Side-chain replacements in an antibody Fv directed at a DUF370 protein

The target was a DUF370 domain-containing protein from Isachenkonia alkalipeptolytica. Its modelled binding site combined a helical surface, neighbouring strands and a lysine-bearing loop. All structures and outcomes were computed rather than measured, so every effect on binding should be read as a prediction.

Target sequence: MKKGYNSKIGGNPLYIHLGGNAIVSSRDLLYIFDVKAFHQSKVNRELLRKMEAAGRVVTLEKGKSRSVIFIKRKNQPITIYYSPITAFTLLRRRNQYK

Starting Fv: VH: QVQLQESGPGLVKPSETLSLTCTVSGGSISSSNSDWGWIRQPPGKGLEWIGSISNKGSTSYNPSLKSRVTISVDTSKNQFSLKMNSMTAADTAVYYCAREPDPTPRPSGYPVHGSKDYWGQGTLVTVSS VL: QSALTQPPSVSGAPGQRVAISCTGSSADDDYPSVMHWYQQLPRTAPKLLIYGAKNRPSGVPDRFSGSQSGTSASLVITGLQPEDEADYFCQSYNYATDTTVFGTGTKVTVL

In silico complex, binder last:
């Protein structure tokens, strides 16, 4: 039995664990970045500051973060999550549930 | 209202270990998503963050101090503690504990993530032979 | 660790305006965050004065205001009063490393 079964059958959305207590629908997952790559861009750093000022930035676990995740739920503004899980691992989790 | 109080010895000999405790009242460490931090200030100088801890025991430390610092939490006593090994005269400072508020997103306000909204009164630690 | 640079001192007469700058490092891997500000009256603990670049906690007079553009933040005191004589610190947070950095501090003197 392969790892990665979800609670829904067929073409229903998969759920992805981002770290901490955060579980999101894969349909809402807009972007995943490596944290160092994300911070190298001035545009990204300015966006982060604006999102922080709007109360839309969440750190999922205390300690170093490895990835930056953008979540867009229908009719809601974007939320940015900092996760201890690597971008590589999160991409693998998403692809395993296709 | 949350209040914090530092306790521990005011005098430490060189090379020995500093041990401080912060007692939290007017709020609960175990039921709060807040983090709890230690900051120090040498006399006449600026503030230096030492490290912080969550109610679940996850830590983050100032990289320049990390090799000799341990922060711990005891939720049953509503306390968190600082141990700093190998004290020298350069470690003479006022030591503060502080709360870092819950970073949960809010519809009408900014998260104050990483800010220090409540502070203890501070305790002077002198390192002297 | 990145440092936040502040002027060592500023001064003003009662009723005047003073401004305190807080500037992050220009290194390419610097992490811009909203700045927080603390007031430390003589022989007291620091007190949160401004959070999230511009917000005042309850009890902080509106003569204190904050602003930020990129890695540069400013604290402005209008209508300077003798009780405003204190040390002022900015502070940032690095989301990648989960670390806190304080500014170098500014002594405000009321003439």
């Amino acid at each position: 039995m392969k790892k990665g079964y979800n609670s829904k059958i067929g073409g229903n959305p998969l759920y992805i664990h981002l770290g901490g207590n955060a579980i999101v629908s894969s349909r809402d997952l807009l972007y995943i970045f490596d944290v160092k790559a994300f911070h190298q861009s001035k545009v990204n750093r300015e966006l982060l500051r604006k999102m922080e000022a709007a109360g839309r930035v969440v750190t999922l676990e205390k300690g170093k973060s490895r990835s930056v995740i953008f979540i867009k739920r229908k009719n809601q503004p974007i939320t940015i999550y900092y996760s201890p899980i690597t971008a590589f691992t999160l991409l693998r989790r998403r692809n395993q549930y296709k | 209202q949350v209040q914090l109080q530092e306790s521990g010895p005011g005098l430490v000999k060189p090379s020995e270990t500093l041990s401080l405790t912060c007692t939290v009242s007017g709020g609960s460490i175990s039921s709060s998503n807040s983090d709890w931090g230690w900051i120090r200030q040498p006399p006449g100088k600026g503030l230096e963050w030492i490290g912080s801890i969550s109610n679940k025991g996850s830590t983050s430390y100032n990289p320049s101090l990390k090799s000799r610092v341990t922060i711990s939490v005891d939720t049953s006593k509503n306390q968190f503690s600082l141990k700093m090994n190998s004290m020298t005269a350069a470690d003479t400072a006022v030591y503060y504990c502080a709360r870092e508020p819950d970073p949960t997103p809010r519809p009408s306000g900014y998260p104050v993530h990483g800010s220090k909204d409540y502070w203890g009164q501070g305790t002077l630690v002198t390192v002297s032979s | 660790q990145s440092a936040l640079t502040q002027p060592p001192s500023v001064s003003g007469a009662p009723g005047q305006r003073v401004a305190i700058s807080c500037t992050g490092s220009s290194a390419d891997d610097d992490y811009p965050s909203v700045m927080h500000w603390y007031q430390q009256l003589p022989r007291t603990a620091p007190k949160l004065l401004i959070y999230g670049a511009k917000n005042r906690p309850s009890g902080v007079p509106d003569r204190f205001s904050g602003s930020q553009s990129g890695t540069s933040a400013s604290l402005v005191i209008t209508g300077l009063q003798p009780e405003d004589e204190a040390d002022y610190f900015c502070q940032s947070y690095n989301y990648a490393t989960d670390t806190t950095v304080f500014g170098t501090g500014t002594k405000v003197t009321v003439l």

Residues are numbered sequentially along each chain, not by an antibody scheme. Binder residues carry the label VH or VL, and unlabelled residues belong to the target.

In the starting model, CDR-L1 lay against the helical residues H39, R45, E52 and A53. In CDR-L3, VL Y95 rested on E52, V57 and Y82, while VL A96 formed a backbone hydrogen bond with S65. The loop residue K62 made salt bridges with both VH D35 and VL D98. This design served as the first running best.

1. VH P111E, in CDR-H3, gave a variant predicted to bind far more weakly than the running best. The proline had lightly touched E52 and G55, whereas the glutamate variant could not be placed reliably on the target. A negative charge near E52, or the loss of proline's constraint on the loop, may have been responsible.

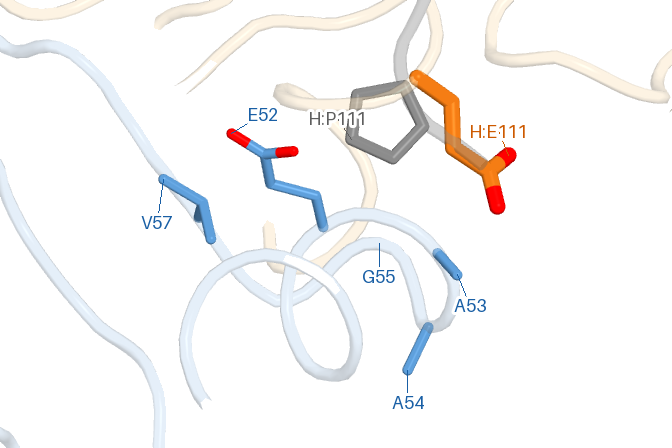
VH P111E is shown near target E52 and G55, with the old side chain in gray, the new one in orange and target residues in blue. Each close-up shows one of several predicted models, with close polar atoms joined by dashes; only those that persist from model to model count as bonds in the text.

2. Following VH D102R in CDR-H3, the complex was predicted to be more stable, and the variant became the running best. The aspartate had made no lasting contact, while the arginine just reached the stretch from T59 to K62. Elsewhere, VH S52 gained a hydrogen bond to K62, and the backbone of framework residue VL G70 gained one to R49. A longer, positive side chain may have suited the neighbourhood of E61, although the benefit could also have been indirect.

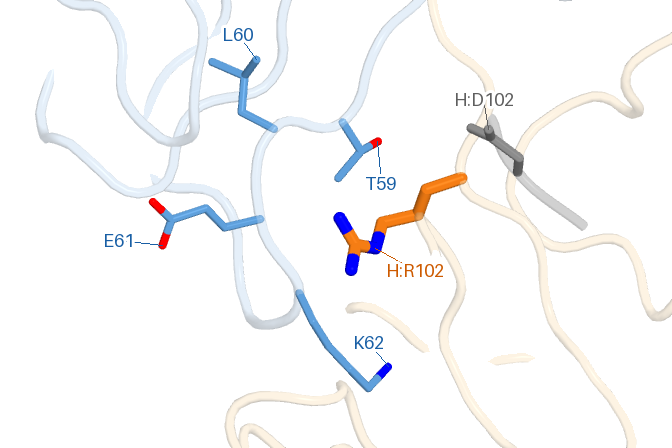
VH D102R is shown beside target T59, L60, E61 and K62.

3. Modelling placed VL P32I, in CDR-L1, above the running best, and the replacement was carried forward. Both residues hydrogen-bonded to R49 through their backbone, so the local contact did not explain the gain. New hydrogen bonds joined VL N55 to the backbone of A53 and the backbone of VL Y95 to that of S65, while VL Y31 lost its packing against R45. Removing the proline ring may have let the light chain settle differently.

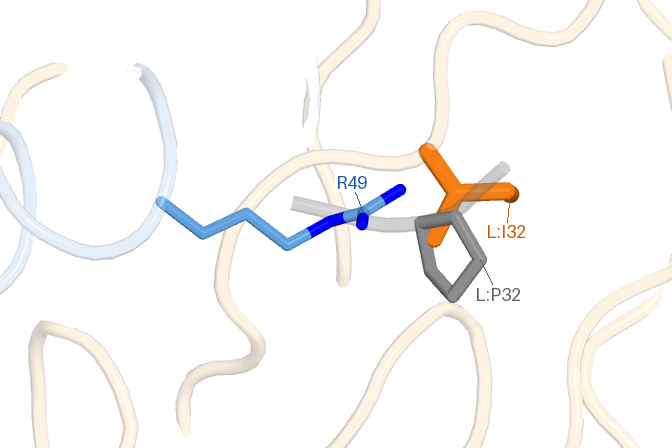
VL P32I is shown with target R49.

4. With VL D98Y in CDR-L3, predicted affinity was greatly lowered relative to the running best. The aspartate had formed a salt bridge with K62 and a hydrogen bond to the backbone of G63. Tyrosine instead lay against T59, G63 and K64 and hydrogen-bonded to S65, which lost its backbone bond with VL Y95. The large ring probably disturbed the fit between the two loops despite making contacts of its own.

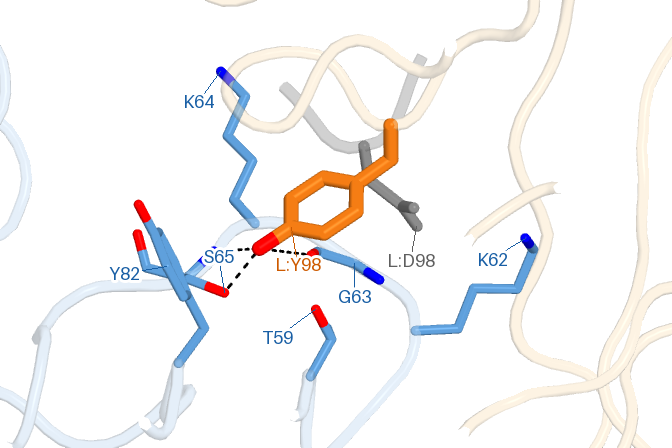
VL D98Y is shown with target T59, Y82 and the loop from K62 to S65.

5. Compared with the running best, the CDR-L1 variant VL V34Y was expected to bind more weakly. Valine had rested against both R49 and E52, but tyrosine kept only the packing and backbone hydrogen bond with E52. The contact of VH V112 with E52 and the backbone bond between VL Y95 and S65 also disappeared. This helical surface appeared to accommodate a compact side chain better than an aromatic ring at that position.

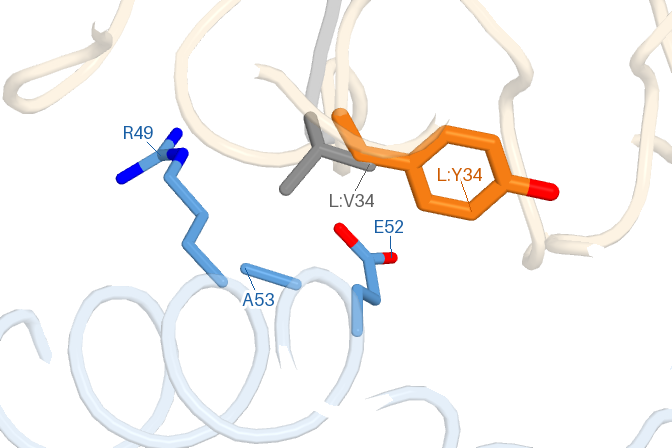
VL V34Y is shown against target R49, E52 and A53.

6. After VH S52Y and VH I53Q in CDR-H2 were combined with VL Y31L in CDR-L1, the modelled complex was much less stable. The new tyrosine pressed against K62, but VH S54, VH S58 and VH S60 lost their contacts with that lysine, and the glutamate made no persistent contact. Leucine gave up the packing of VL Y31 on H39 and only grazed R45. Gains elsewhere, including a salt bridge from VH E100 to K62, did not compensate, and no single replacement could be blamed.

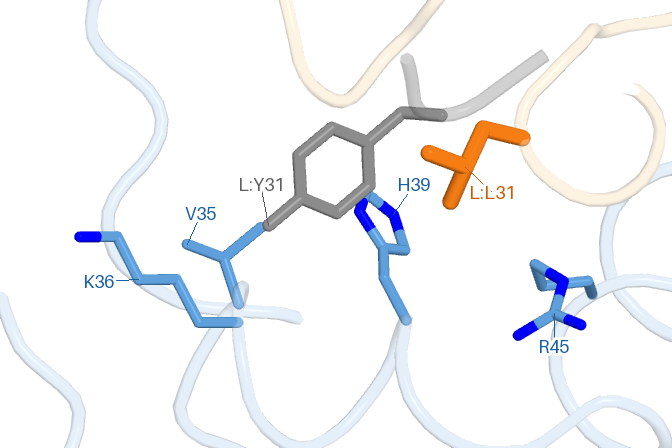
VL Y31L is shown near target V35, K36, H39 and R45.

7. VH G109K and VH Y110V in CDR-H3, together with VL D98T in CDR-L3, came out above the running best in the predictions, and all three were kept. Neither heavy-chain position engaged the target consistently, before or after. Threonine gave up the salt bridge with K62 but preserved the hydrogen bond to the G63 backbone and packed against T59 and K62. VL Y31 gained packing on R45 and L48, while some heavy-chain contacts with K62 and E52 were lost. Taken with trial 4, this suggested that small size and hydrogen bonding mattered more than charge at VL position 98, although the threonine's contribution was not isolated.

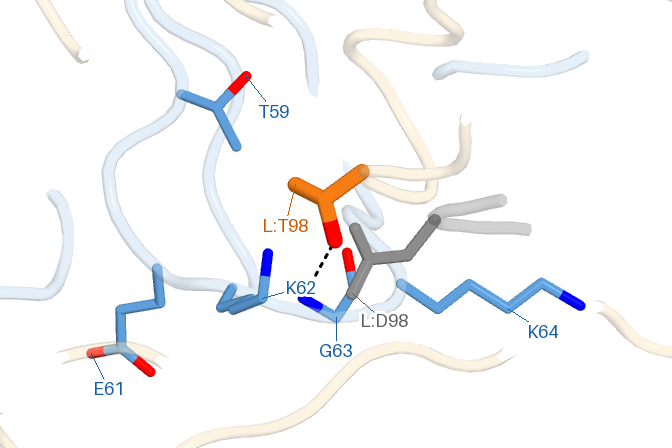
VL D98T is shown with target T59 and the loop from E61 to K64.

8. The CDR-L3 replacement VL Y95K sharply lowered predicted affinity relative to the running best. Tyrosine had packed against E52, V57 and Y82. Lysine kept the backbone hydrogen bond to T59, reached L48 and formed a salt bridge with E52, but it left V57, and VH S52 lost its bond to K62. The new charge pair was apparently a poor substitute for a broad ring on this partly hydrophobic patch.

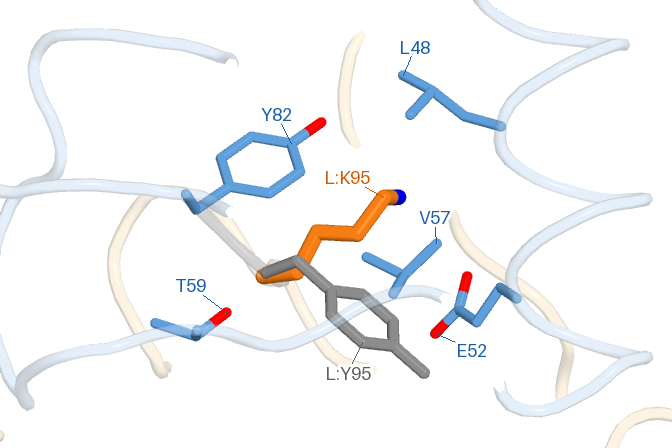
VL Y95K is shown among target L48, E52, V57, T59 and Y82.

9. The VH R106K variant and the running best were predicted to bind about equally well, and the arginine was retained. Neither side chain at this CDR-H3 position held a contact with the target, and both were positively charged, which was consistent with the neutral result.

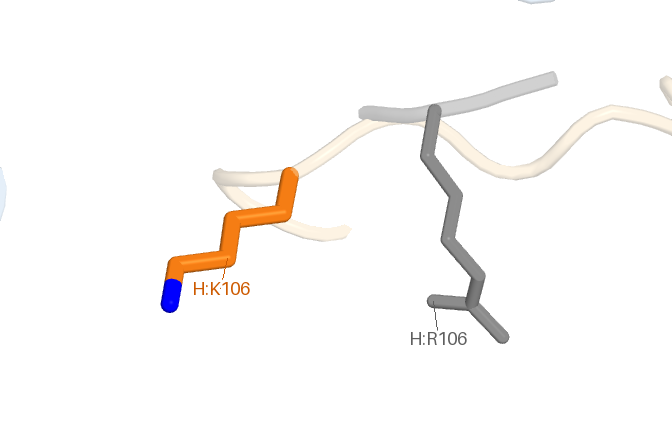
VH R106K is shown with the old binder laid onto the new pose and no target residue close enough to draw.

10. Following VL I32L in CDR-L1, the computed complex was less stable than that of the running best. The backbone hydrogen bond to R49 survived, but the adjacent VL Y31 lost its packing on R45 and L48 and its hydrogen bond to E52. VL D30 engaged R45 instead, forming a salt bridge. Moving the side-chain branch by one carbon may have altered how the loop presented its tyrosine.

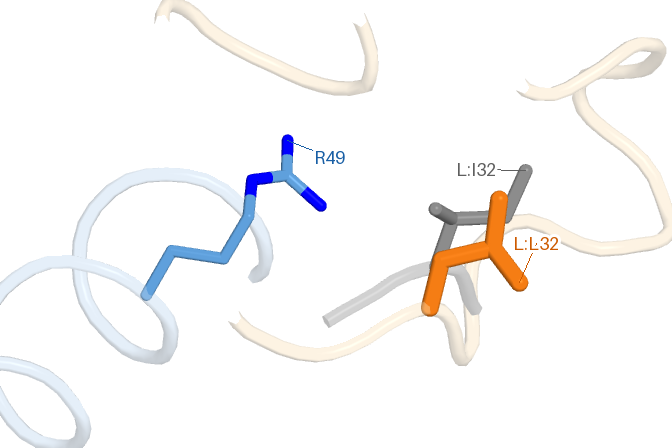
VL I32L is shown with target R49.

11. Modelling put VH P105I, in CDR-H3, level with the running best, and it was not adopted. Proline and isoleucine both only brushed V58 and Y81, so the larger hydrophobic side chain seemed to find nothing more to bury.

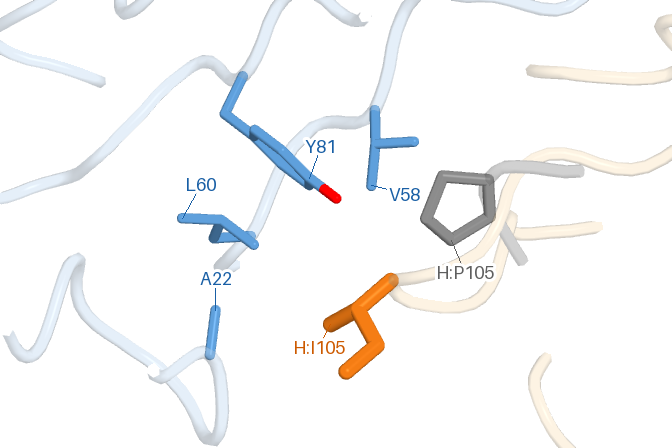
VH P105I is shown near target V58 and Y81, with the old binder laid onto the new pose.

12. With VH I53L in CDR-H2 and both VL I32T and VL S33I in CDR-L1, expected affinity fell far below that of the running best. Leucine remained in marginal contact with K62. Threonine lost the backbone bond to R49, and the new isoleucine lacked the serine's light contacts with R49 and E52. VL Y31 again lost its packing on L48 and its bond to E52, while CDR-H2 exchanged the VH S52 bond for others to N21 and the K62 backbone. Disturbance of CDR-L1 was a plausible cause, but the replacements were not separated.

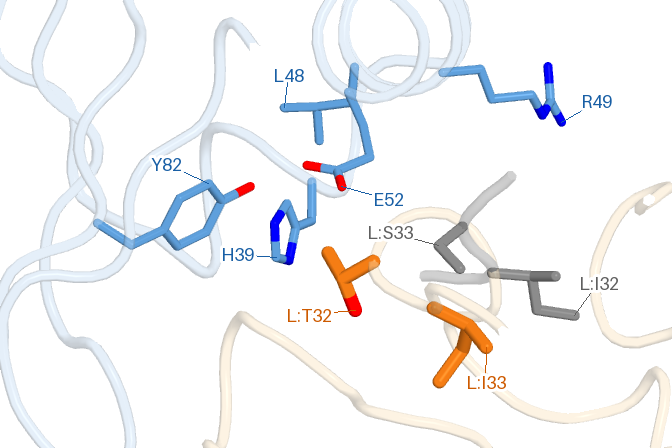
VL I32T and VL S33I are shown with target H39, L48, R49, E52 and Y82.

13. Against the running best, the CDR-H3 variant VH R102N was predicted to bind about the same, so arginine stayed. By this stage the arginine had no persistent target contact. Asparagine just reached T59, and VH S108 gained a backbone hydrogen bond with G55. A positive charge thus seemed unnecessary here, and the gain in trial 2 may have owed more to removing the aspartate.

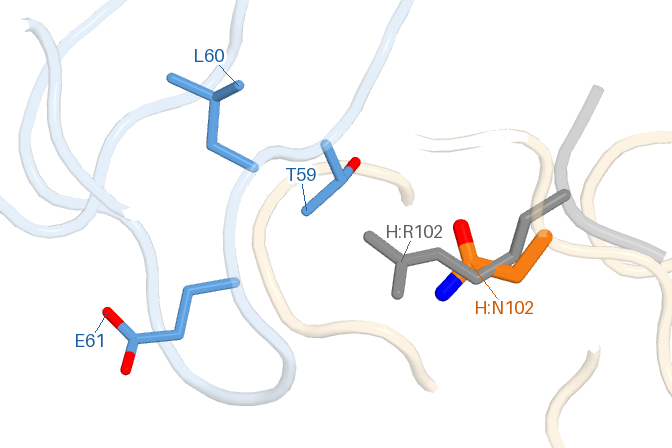
VH R102N is shown beside target T59, L60 and E61.

14. After VH P103A in CDR-H3, VL G52V in CDR-L2 and VL Y95R in CDR-L3, the complex was predicted to be less stable. Alanine lost a faint contact with V58, while valine packed against A53. Arginine retained the tyrosine's packing partners, hydrogen-bonded to T59 and added a salt bridge with E52, but VL A96 no longer rested on Y82. As in trial 8, a charge pair with E52 accompanied a poorer result, although here the other replacements may have contributed.

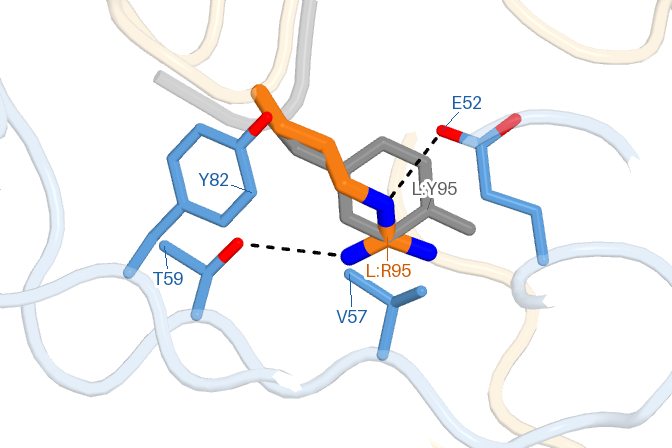
VL Y95R is shown among target E52, V57, T59 and Y82.

15. The predictions placed the combination of VH V112I in CDR-H3, VL S33D in CDR-L1 and VL G52S in CDR-L2 far below the running best. The heavy-chain position remained without a stable contact, aspartate only grazed R49, and the new serine hydrogen-bonded to E52. VL Y31 lost its packing on H39 and L48, which passed to VL I32, and its hydrogen bond to E52. Displacement of this tyrosine may have outweighed the gains, though its cause could not be assigned to one replacement.

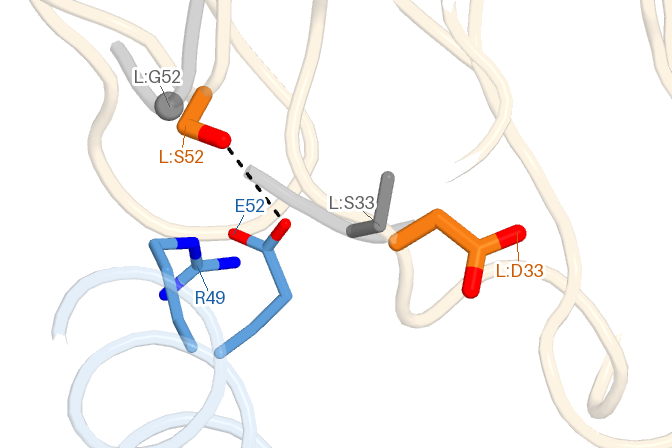
VL S33D and VL G52S are shown with target R49 and E52.

16. VL Y95H, in CDR-L3, lowered computed affinity relative to the running best. Histidine still packed against E52, V57 and Y82 and hydrogen-bonded to E52 and T59, while VH S54 took over from VH S60 in packing on K62. These similar contacts did not readily explain the loss, although the smaller, more polar ring may have covered the patch less well.

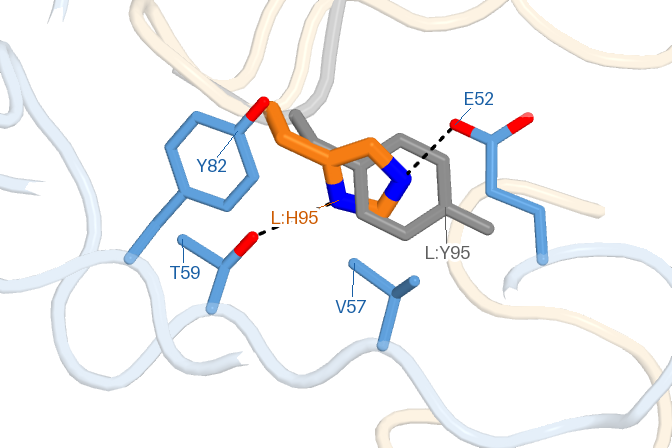
VL Y95H is shown among target E52, V57, T59 and Y82.

17. A variant carrying VH S52Q in CDR-H2, VL D28Q in CDR-L1 and VL Y95T in CDR-L3 was predicted to bind much more weakly than the running best. The binder shifted on the target, and threonine lay against H39 instead of E52, V57 and Y82. Neither glutamine made a lasting contact, and K62 lost its hydrogen bond to VH S52 and its packing with VH S58 and VH S60. Two anchoring regions had changed together, so their shares of the loss were unknown.

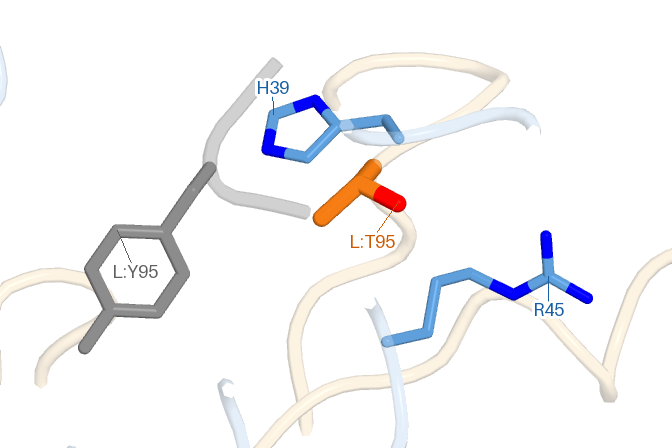
VL Y95T is shown near target H39 and R45, with the old binder laid onto the new pose.

The best design overall emerged from trial 7 and carried VH D102R, VH G109K, VH Y110V, VL P32I and VL D98T. It was predicted to be far better than the starting Fv, and its interface was modelled with confidence.

Final Fv: VH: QVQLQESGPGLVKPSETLSLTCTVSGGSISSSNSDWGWIRQPPGKGLEWIGSISNKGSTSYNPSLKSRVTISVDTSKNQFSLKMNSMTAADTAVYYCAREPRPTPRPSKVPVHGSKDYWGQGTLVTVSS VL: QSALTQPPSVSGAPGQRVAISCTGSSADDDYISVMHWYQQLPRTAPKLLIYGAKNRPSGVPDRFSGSQSGTSASLVITGLQPEDEADYFCQSYNYATTTTVFGTGTKVTVL

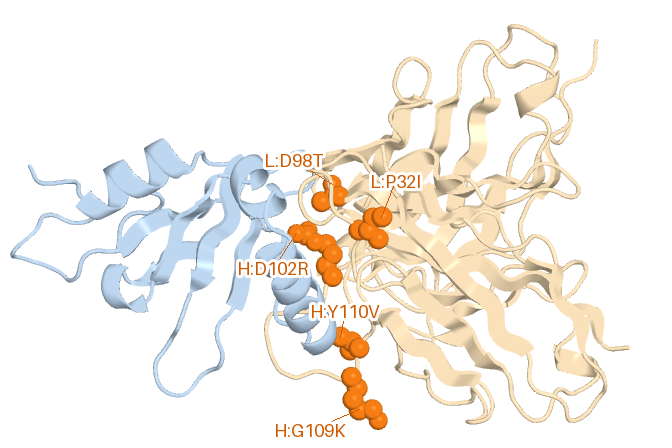
The final complex is shown with the target in pale blue, the binder in pale orange and the side chains that differ from the start as orange spheres.

Against this target, the predictions favoured an interface carried largely by two light-chain tyrosines. VL Y31 covered H39, R45 and L48 and hydrogen-bonded to E52, while VL Y95 covered E52, V57 and Y82. Every variant that replaced either fared worse, although only VL Y95 was replaced alone. Around them, the preferred residues were β-branched: VL I32 and VL V34, whose backbones bonded to R49 and E52 respectively, and the small, polar VL T98 beside G63. The heavy chain held K62 with the acidic VH D35 and the small side chains of VH S52, VH S58 and VH S60.

The predictions disfavoured tyrosine at VL positions 34 and 98, acidic residues at VH positions 102 and 111, and changes that pulled VL Y31 from the helical surface. Peripheral CDR-H3 positions such as VH 105 and VH 106 tolerated the replacements tried, without benefit. Overall, the models favoured preserving aromatic packing and backbone hydrogen bonds over adding salt bridges at their expense.